Q: The target is a thermonuclease family protein from Chryseobacterium.

Target sequence: MLFLLPISLMAQNSAKVIGIKDGDTILVLLSDKSQKTLRLAEVDCPESGQPFGKNAKQYTSDQVFGKTIKFIQTDVDRYGRTIAKVYYGNEKYLSEEIIRAGLGW

Starting binder: DRDYKRLHKESDEFVDRVQEKRRKGEPGKNEERIQRYYRRAFRFFRRRDYRLALRYLNRALKLLD

The predicted pose of the binder on its target:
Amino acid sequence: MLFLLPISLMAQNSAKVIGIKDGDTILVLLSDKSQKTLRLAEVDCPESGQPFGKNAKQYTSDQVFGKTIKFIQTDVDRYGRTIAKVYYGNEKYLSEEIIRAGLGW
Amino acid sequence: DRDYKRLHKESDEFVDRVQEKRRKGEPGKNEERIQRYYRRAFRFFRRRDYRLALRYLNRALKLLD
Repeated sequence: MLFLLPISLMAQNSAKVIGIKDGDTILVLLSDKSQKTLRLAEVDCPESGQPFGKNAKQYTSDQVFGKTIKFIQTDVDRYGRTIAKVYYGNEKYLSEEIIRAGLGW
Repeated sequence: DRDYKRLHKESDEFVDRVQEKRRKGEPGKNEERIQRYYRRAFRFFRRRDYRLALRYLNRALKLLD
């Protein structure tokens, strides 16, 4: 019985984080020089103009700003935003780290 | 709302003080208590109970002193 490898792991995209819009929203630069806004999957953070928004935004910045990350698009929301799982460092899942830090839900 | 505006101002202050302690390299045992108060404040904020959110955020700020 042949076990198929998950194709999504083979299709991970690399991008440089060039902006943090909110704790759960980042701007990345792709290798073709295009920019993409990623909404993090599986987490919500306060907006940067709300209470606790700066806390969440600062945490996400500390974790990923200026780094090359890997992402997997999981959806597009009804507003046209790319929803993605973001991985950085050795096997860190950004959405999970934000929740562990108590800065998202 | 006056409590909402205070909460915004004080949560920003919390970020600033945490970053300052990080620069000084102070890994205190109070960090667990501070995070518990902060998480409680955040939980009440999500429930729109801004007065209770402020109470717990002020406790977290006091432990940073």

A: All structures and binding outcomes here are predictions from modelled interfaces, not measurements.

Q: What does the binder mutation Ala41Ser do?

A: It ranks higher and becomes the incumbent. This helix 2 position eases away from target Phe52, as does binder Leu57. The small polar serine adds no hydrogen bond to the target, so the contacts leave the gain unexplained.

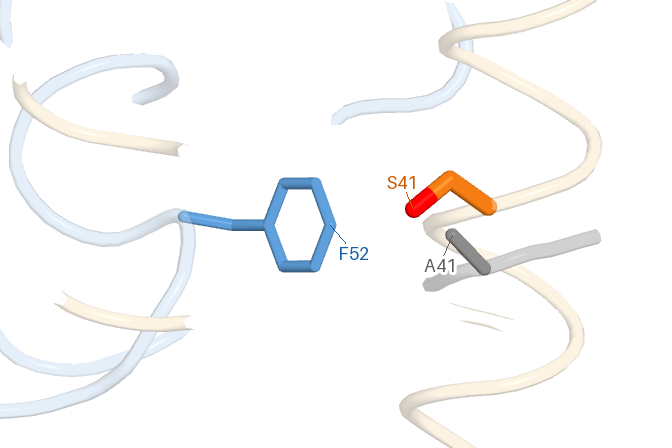
Binder Ala41Ser beside target Phe52, with the old side chain gray, the new one orange and target residues blue. The close-ups each come from a single predicted structure, whose polar contacts are dashed; the discussion ignores those that don't recur across predictions.

Q: What about Phe14Glu with Arg22Lys, both in helix 1?

A: The ranking is about level, so the incumbent stays. Glu14 hydrogen-bonds to target Asn55, which phenylalanine only grazed, and the positive Lys22 preserves the salt bridge to target Asp62. Binder Gln35 also bonds to the backbone of target Ala101, without net benefit.

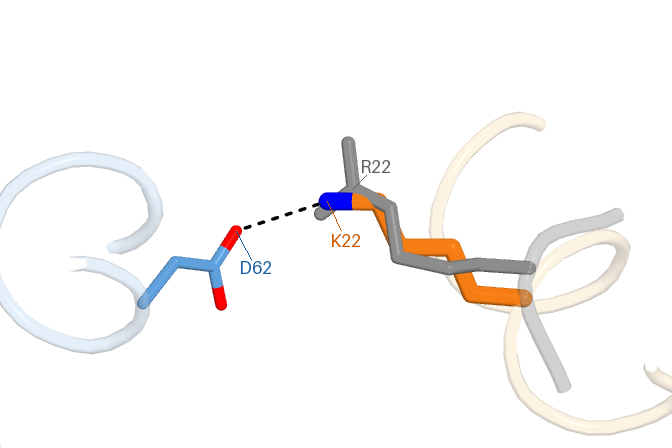
Arg22Lys with target Asp62.

Q: And Ser11Trp with Arg22Lys?

A: Computed binding goes down sharply, and no reliable pose emerges. In helix 1, Ser11 nestles against target Phe52 and hydrogen-bonds to its backbone, while its own backbone bonds to target Asn55. Since Lys22 is tolerated in the previous variant, the likely cause is tryptophan crowding this close approach.

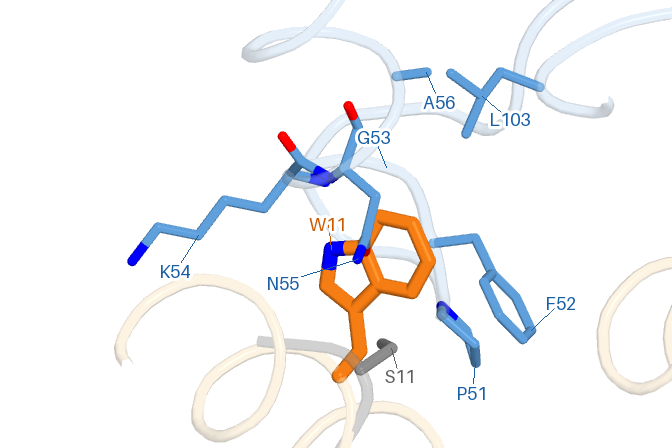
Ser11Trp, overlaid on the earlier pose, among target Pro51, Phe52, Lys54 and Asn55.

Q: How does Phe42His fare in helix 2?

A: It ranks worse. Phe42 lies across target Pro46, Phe52 and the loop from Gly102 to Trp105. Histidine hydrogen-bonds to the Gly102 backbone but loses Pro46 and Gly104. Its polar ring may suit this largely nonpolar patch less well.

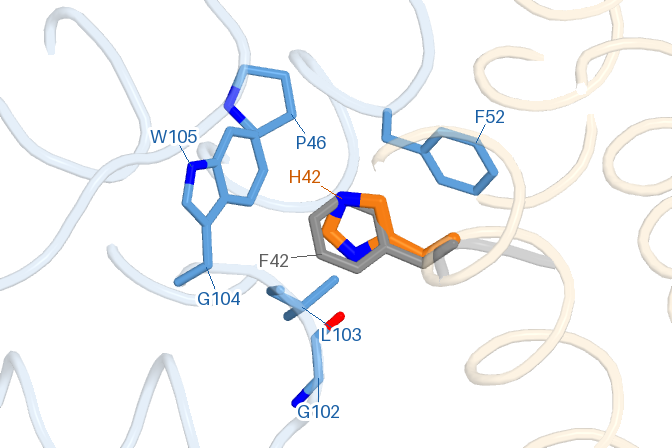
Phe42His against target Pro46, Phe52, Gly102, Leu103 and Trp105.

Q: What happens with Phe14Asn alone?

A: Predicted binding is essentially unchanged, and the incumbent remains. Like glutamate, asparagine turns a glancing contact with target Asn55 into a hydrogen bond. That bond may merely replace one with water.

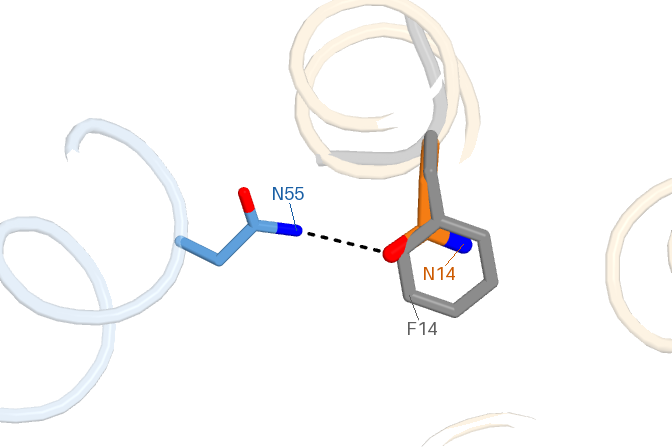
Phe14Asn beside target Asn55.

Q: And Phe14Tyr together with Phe42Ser?

A: This variant roughly ties the incumbent and is not kept. Tyr14 still only brushes target Asn55, while binder Tyr38 gains a hydrogen bond to it. Ser42 retains target Phe52 and bonds to the Gly102 backbone, but gives up the other packing. The new bonds might compensate; either way, a ring at 42 is not indispensable.

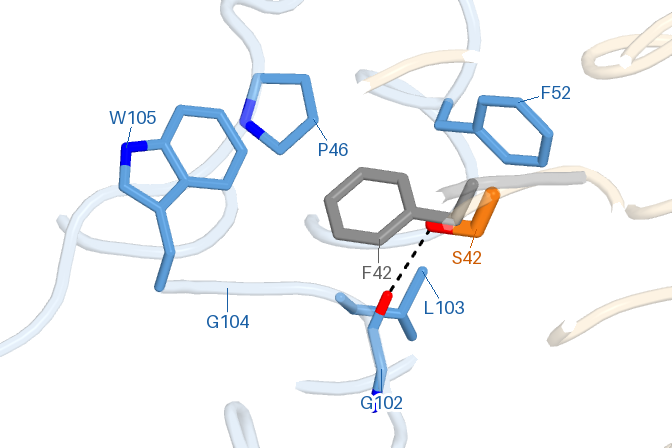
Phe42Ser with target Pro46, Phe52 and the Gly102 to Trp105 loop.

Q: What comes of Ser11Lys with Tyr38Val?

A: The pair is predicted to weaken binding greatly, leaving no dependable pose. A long, charged lysine may not fit where serine meets the target backbone. However, helix 2 also loses the tyrosine that rests on target Phe52, Asn55 and Leu103, so this variant alone cannot separate the two.

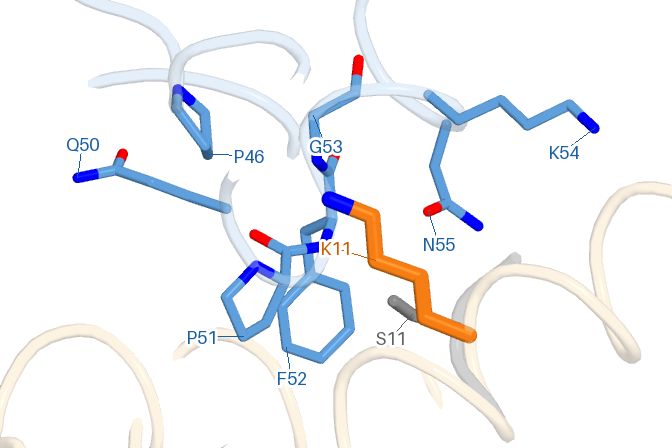
Ser11Lys, overlaid on the earlier pose, near target Pro51, Phe52 and Asn55.

Q: How about Asp16Asn with Phe45Gln?

A: It ranks far lower, with no trustworthy placement on the target. Asparagine removes the helix 1 charge that pairs with target Lys54. In helix 2, polar glutamine replaces a ring covering target Pro46, Pro51 and Phe52. Either loss could matter.

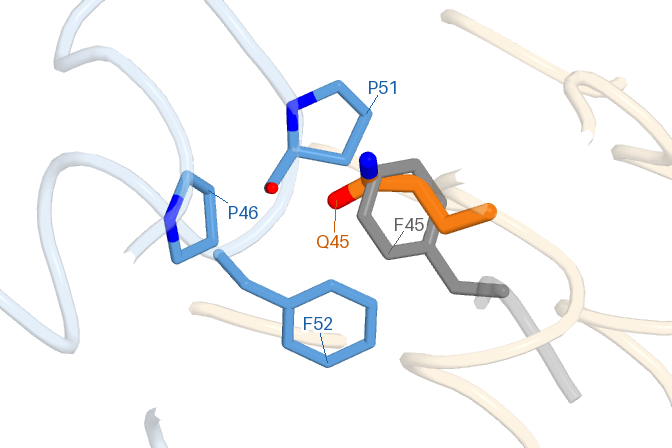
Phe45Gln with target Pro46, Pro51 and Phe52.

Q: What do Leu7Phe and Phe42Asp do?

A: They are expected to hurt badly, and the complex cannot be modelled with confidence. Leu7, in helix 1, sits against target Pro51 and Phe52, where a ring may be too bulky. Aspartate at 42 would bring a charge onto a nonpolar patch, plausibly costing more than neutral serine does.

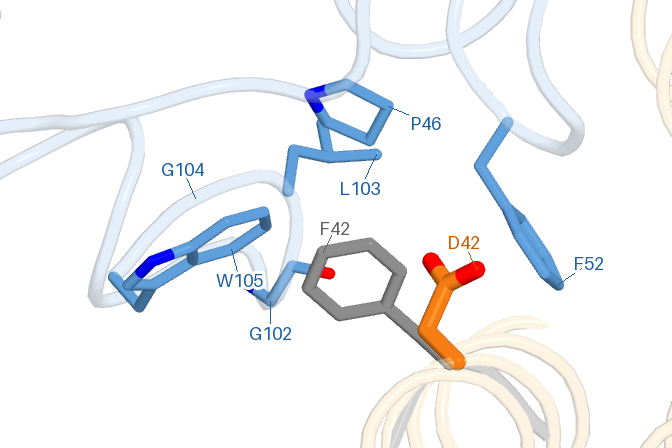
Phe42Asp, overlaid on the earlier pose, facing target Pro46, Phe52, Leu103 and Trp105.

Q: And Asp16Glu with Phe45Tyr?

A: Computed binding goes down. Glu16 keeps the charge but not the salt bridge to target Lys54, perhaps because its extra length misplaces the carboxylate. Tyr45 holds target Pro51 and Phe52 but loses Pro46. Neither effect is isolated.

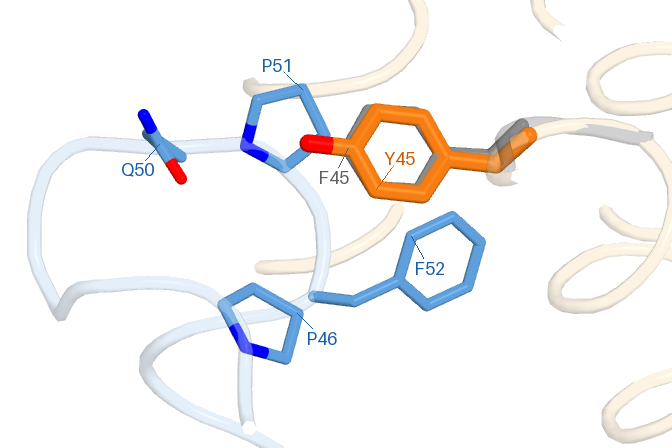
Phe45Tyr beside target Pro46, Pro51 and Phe52.

Q: What about Tyr38Val with Asp65Asn?

A: This ranks better, and both mutations enter the incumbent. Valine abandons target Asn55 and Leu103 and only skims Phe52. Position 65, at the binder's tail, has no lasting target contact before or after, while binder Gln19 switches from packing against target Gln58 to hydrogen-bonding with it. The contacts do not clearly explain the gain, but tolerance of Val38 points to Lys11 as the earlier problem.

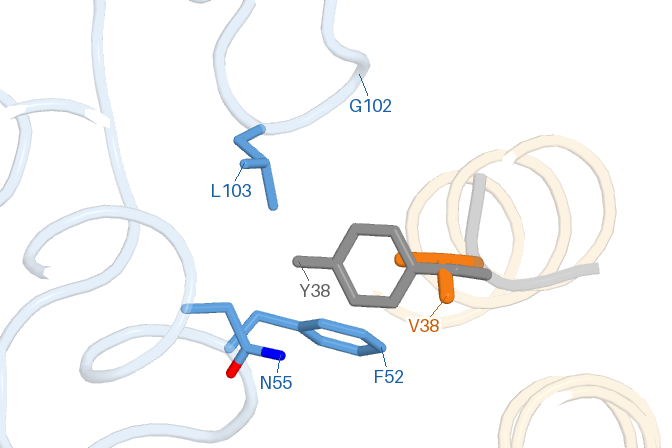
Tyr38Val near target Phe52, Asn55 and Leu103.

Q: How do Ser11Thr and Arg39Lys fare?

A: Together they are predicted to strengthen binding, and both carry forward. Threonine keeps serine's contacts with target Phe52 and Asn55, adding just a methyl group. In helix 2, Lys39 retains arginine's packing on target Ala101 and Gly102 and adds a hydrogen bond to the Arg100 backbone. A snugger fit or the added bond could be responsible.

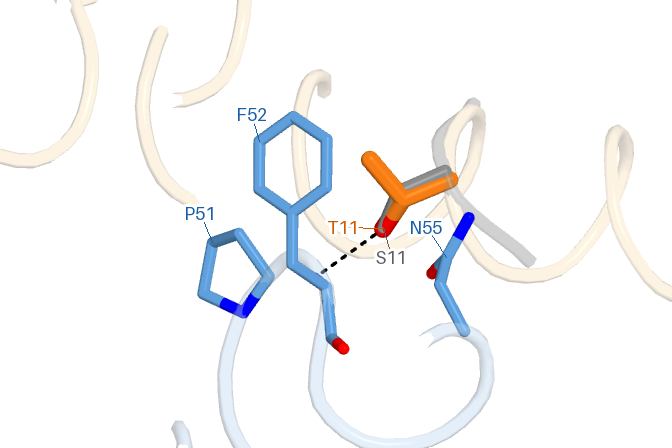
Ser11Thr with target Pro51, Phe52 and Asn55.

Q: What is the effect of His8Gly with Val38Lys?

A: The variant ranks higher and takes over as incumbent. Glycine strips helix 1 of histidine's contacts with target Gly49 and Gln50, leaving a faint touch on Pro51. Lys38 lies against target Phe52 and hydrogen-bonds to the Ala101 backbone. Binder Leu7 and Ser41 lose contact with Phe52, and Gln19 reverts to packing against target Gln58. Lysine's long nonpolar stem and polar tip plausibly suit this spot, though glycine may contribute too.

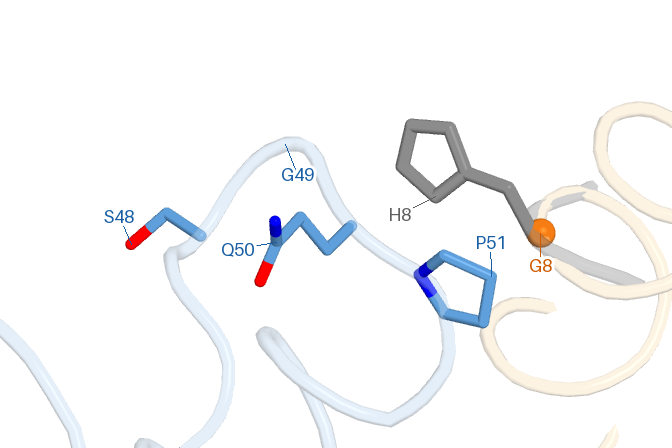
His8Gly beside target Gly49, Gln50 and Pro51.

Q: And Asp16Ala with Lys38His?

A: That combination is expected to hurt. Alanine cannot pair with target Lys54, although binder Asp12 takes up a salt bridge there. His38 touches target Phe52 and Leu103 and bonds to Asn55, but drops the Ala101 backbone bond. Binder Leu7 also regains Phe52. The replacement contacts apparently fall short of those lost.

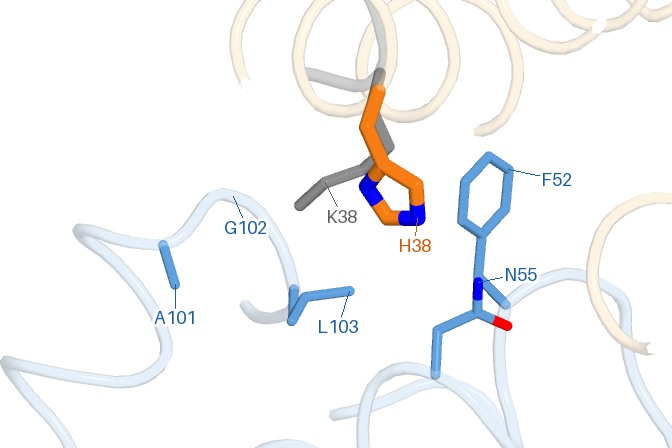
Lys38His among target Phe52, Asn55, Ala101 and Leu103.

Q: What about Arg22His with Lys39Phe?

A: Computed binding drops steeply. The shorter, mostly neutral histidine loses the salt bridge to target Asp62. Phe39 rests on target Ala101 and Gly102, but its ring cannot hydrogen-bond to the Arg100 backbone. Losing both polar links probably outweighs a regained bond between binder Gln19 and target Gln58.

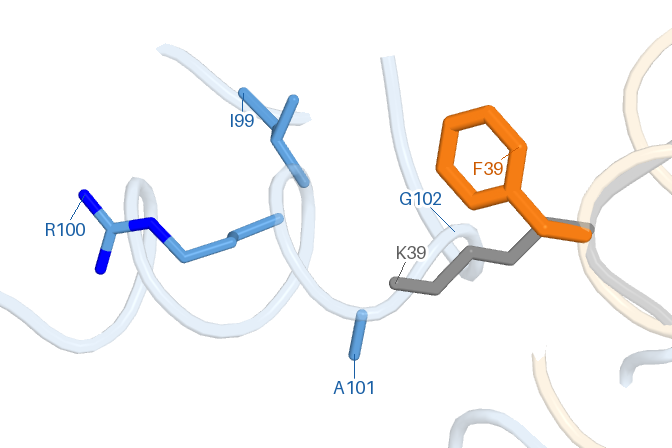
Lys39Phe near target Arg100, Ala101 and Gly102.

Q: How does Val15Leu with Phe45Tyr compare?

A: It ranks about the same, so the incumbent stands. In helix 1, leucine covers target Lys54, Asn55 and Gln58 as valine does. Tyr45 here keeps target Pro46, Pro51 and Phe52, suggesting that either ring can serve. The salt bridge to Lys54 passes from binder Asp16 to Asp12, and Gln19 hydrogen-bonds to Gln58.

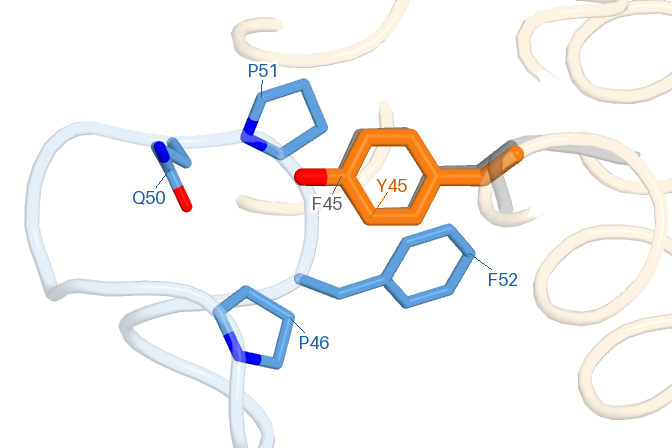
Phe45Tyr against target Pro46, Pro51 and Phe52.

Q: And Thr11Trp with Phe14Met?

A: The variant ranks much worse and yields no credible pose. Position 14 only grazes target Asn55 and has tolerated several substitutions. Tryptophan is the likelier cause, again putting bulk where a small hydroxyl side chain meets the backbone of target Phe52.

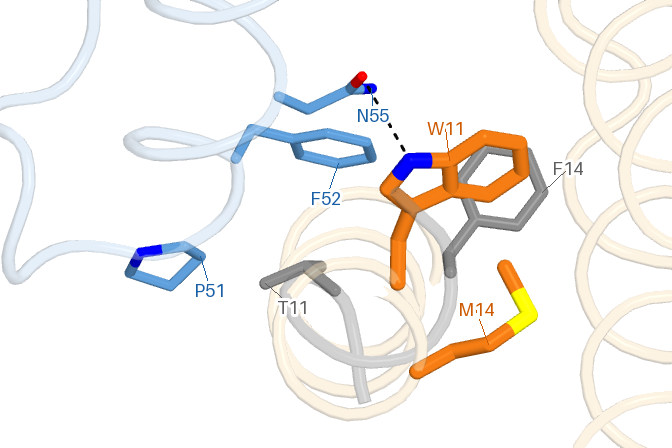
Thr11Trp and Phe14Met with target Pro51, Phe52 and Asn55.

Q: Which design is best overall?

A: The incumbent carrying His8Gly, Ser11Thr, Tyr38Lys, Arg39Lys, Ala41Ser and Asp65Asn ranks far higher than the start, with a confidently predicted interface.

Its sequence: DRDYKRLGKETDEFVDRVQEKRRKGEPGKNEERIQRYKKRSFRFFRRRDYRLALRYLNRALKLLN

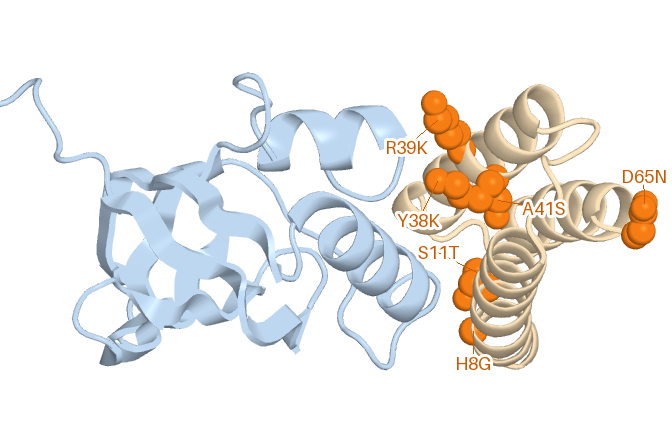
The whole final complex, with the target pale blue, the binder pale orange and side chains that differ from the start as orange spheres.

Q: What does this target want from a binder?

A: The predictions favor nonpolar cover around target Pro46, Pro51 and Phe52, with polar links on either side. Binder Tyr4 and Leu7 meet Pro51, Phe or Tyr suits position 45, and Phe42 spreads toward target Trp105, although serine there is tolerated in one pairing. Position 11 needs a small hydroxyl side chain, Thr or Ser.

Along the target helix, they favor a midsized nonpolar residue at binder 15, Asp16 facing target Lys54, and Arg or Lys at 22 facing target Asp62. Lysines at binder 38 and 39 reach the backbone of target Ala101 and Arg100, while position 14 is permissive.

Avoid Trp or Lys at 11 and His at 42. Asp42, Gln45, His22, Phe39 and replacements for Asp16 also appear only in lower-ranking variants, though always alongside another mutation.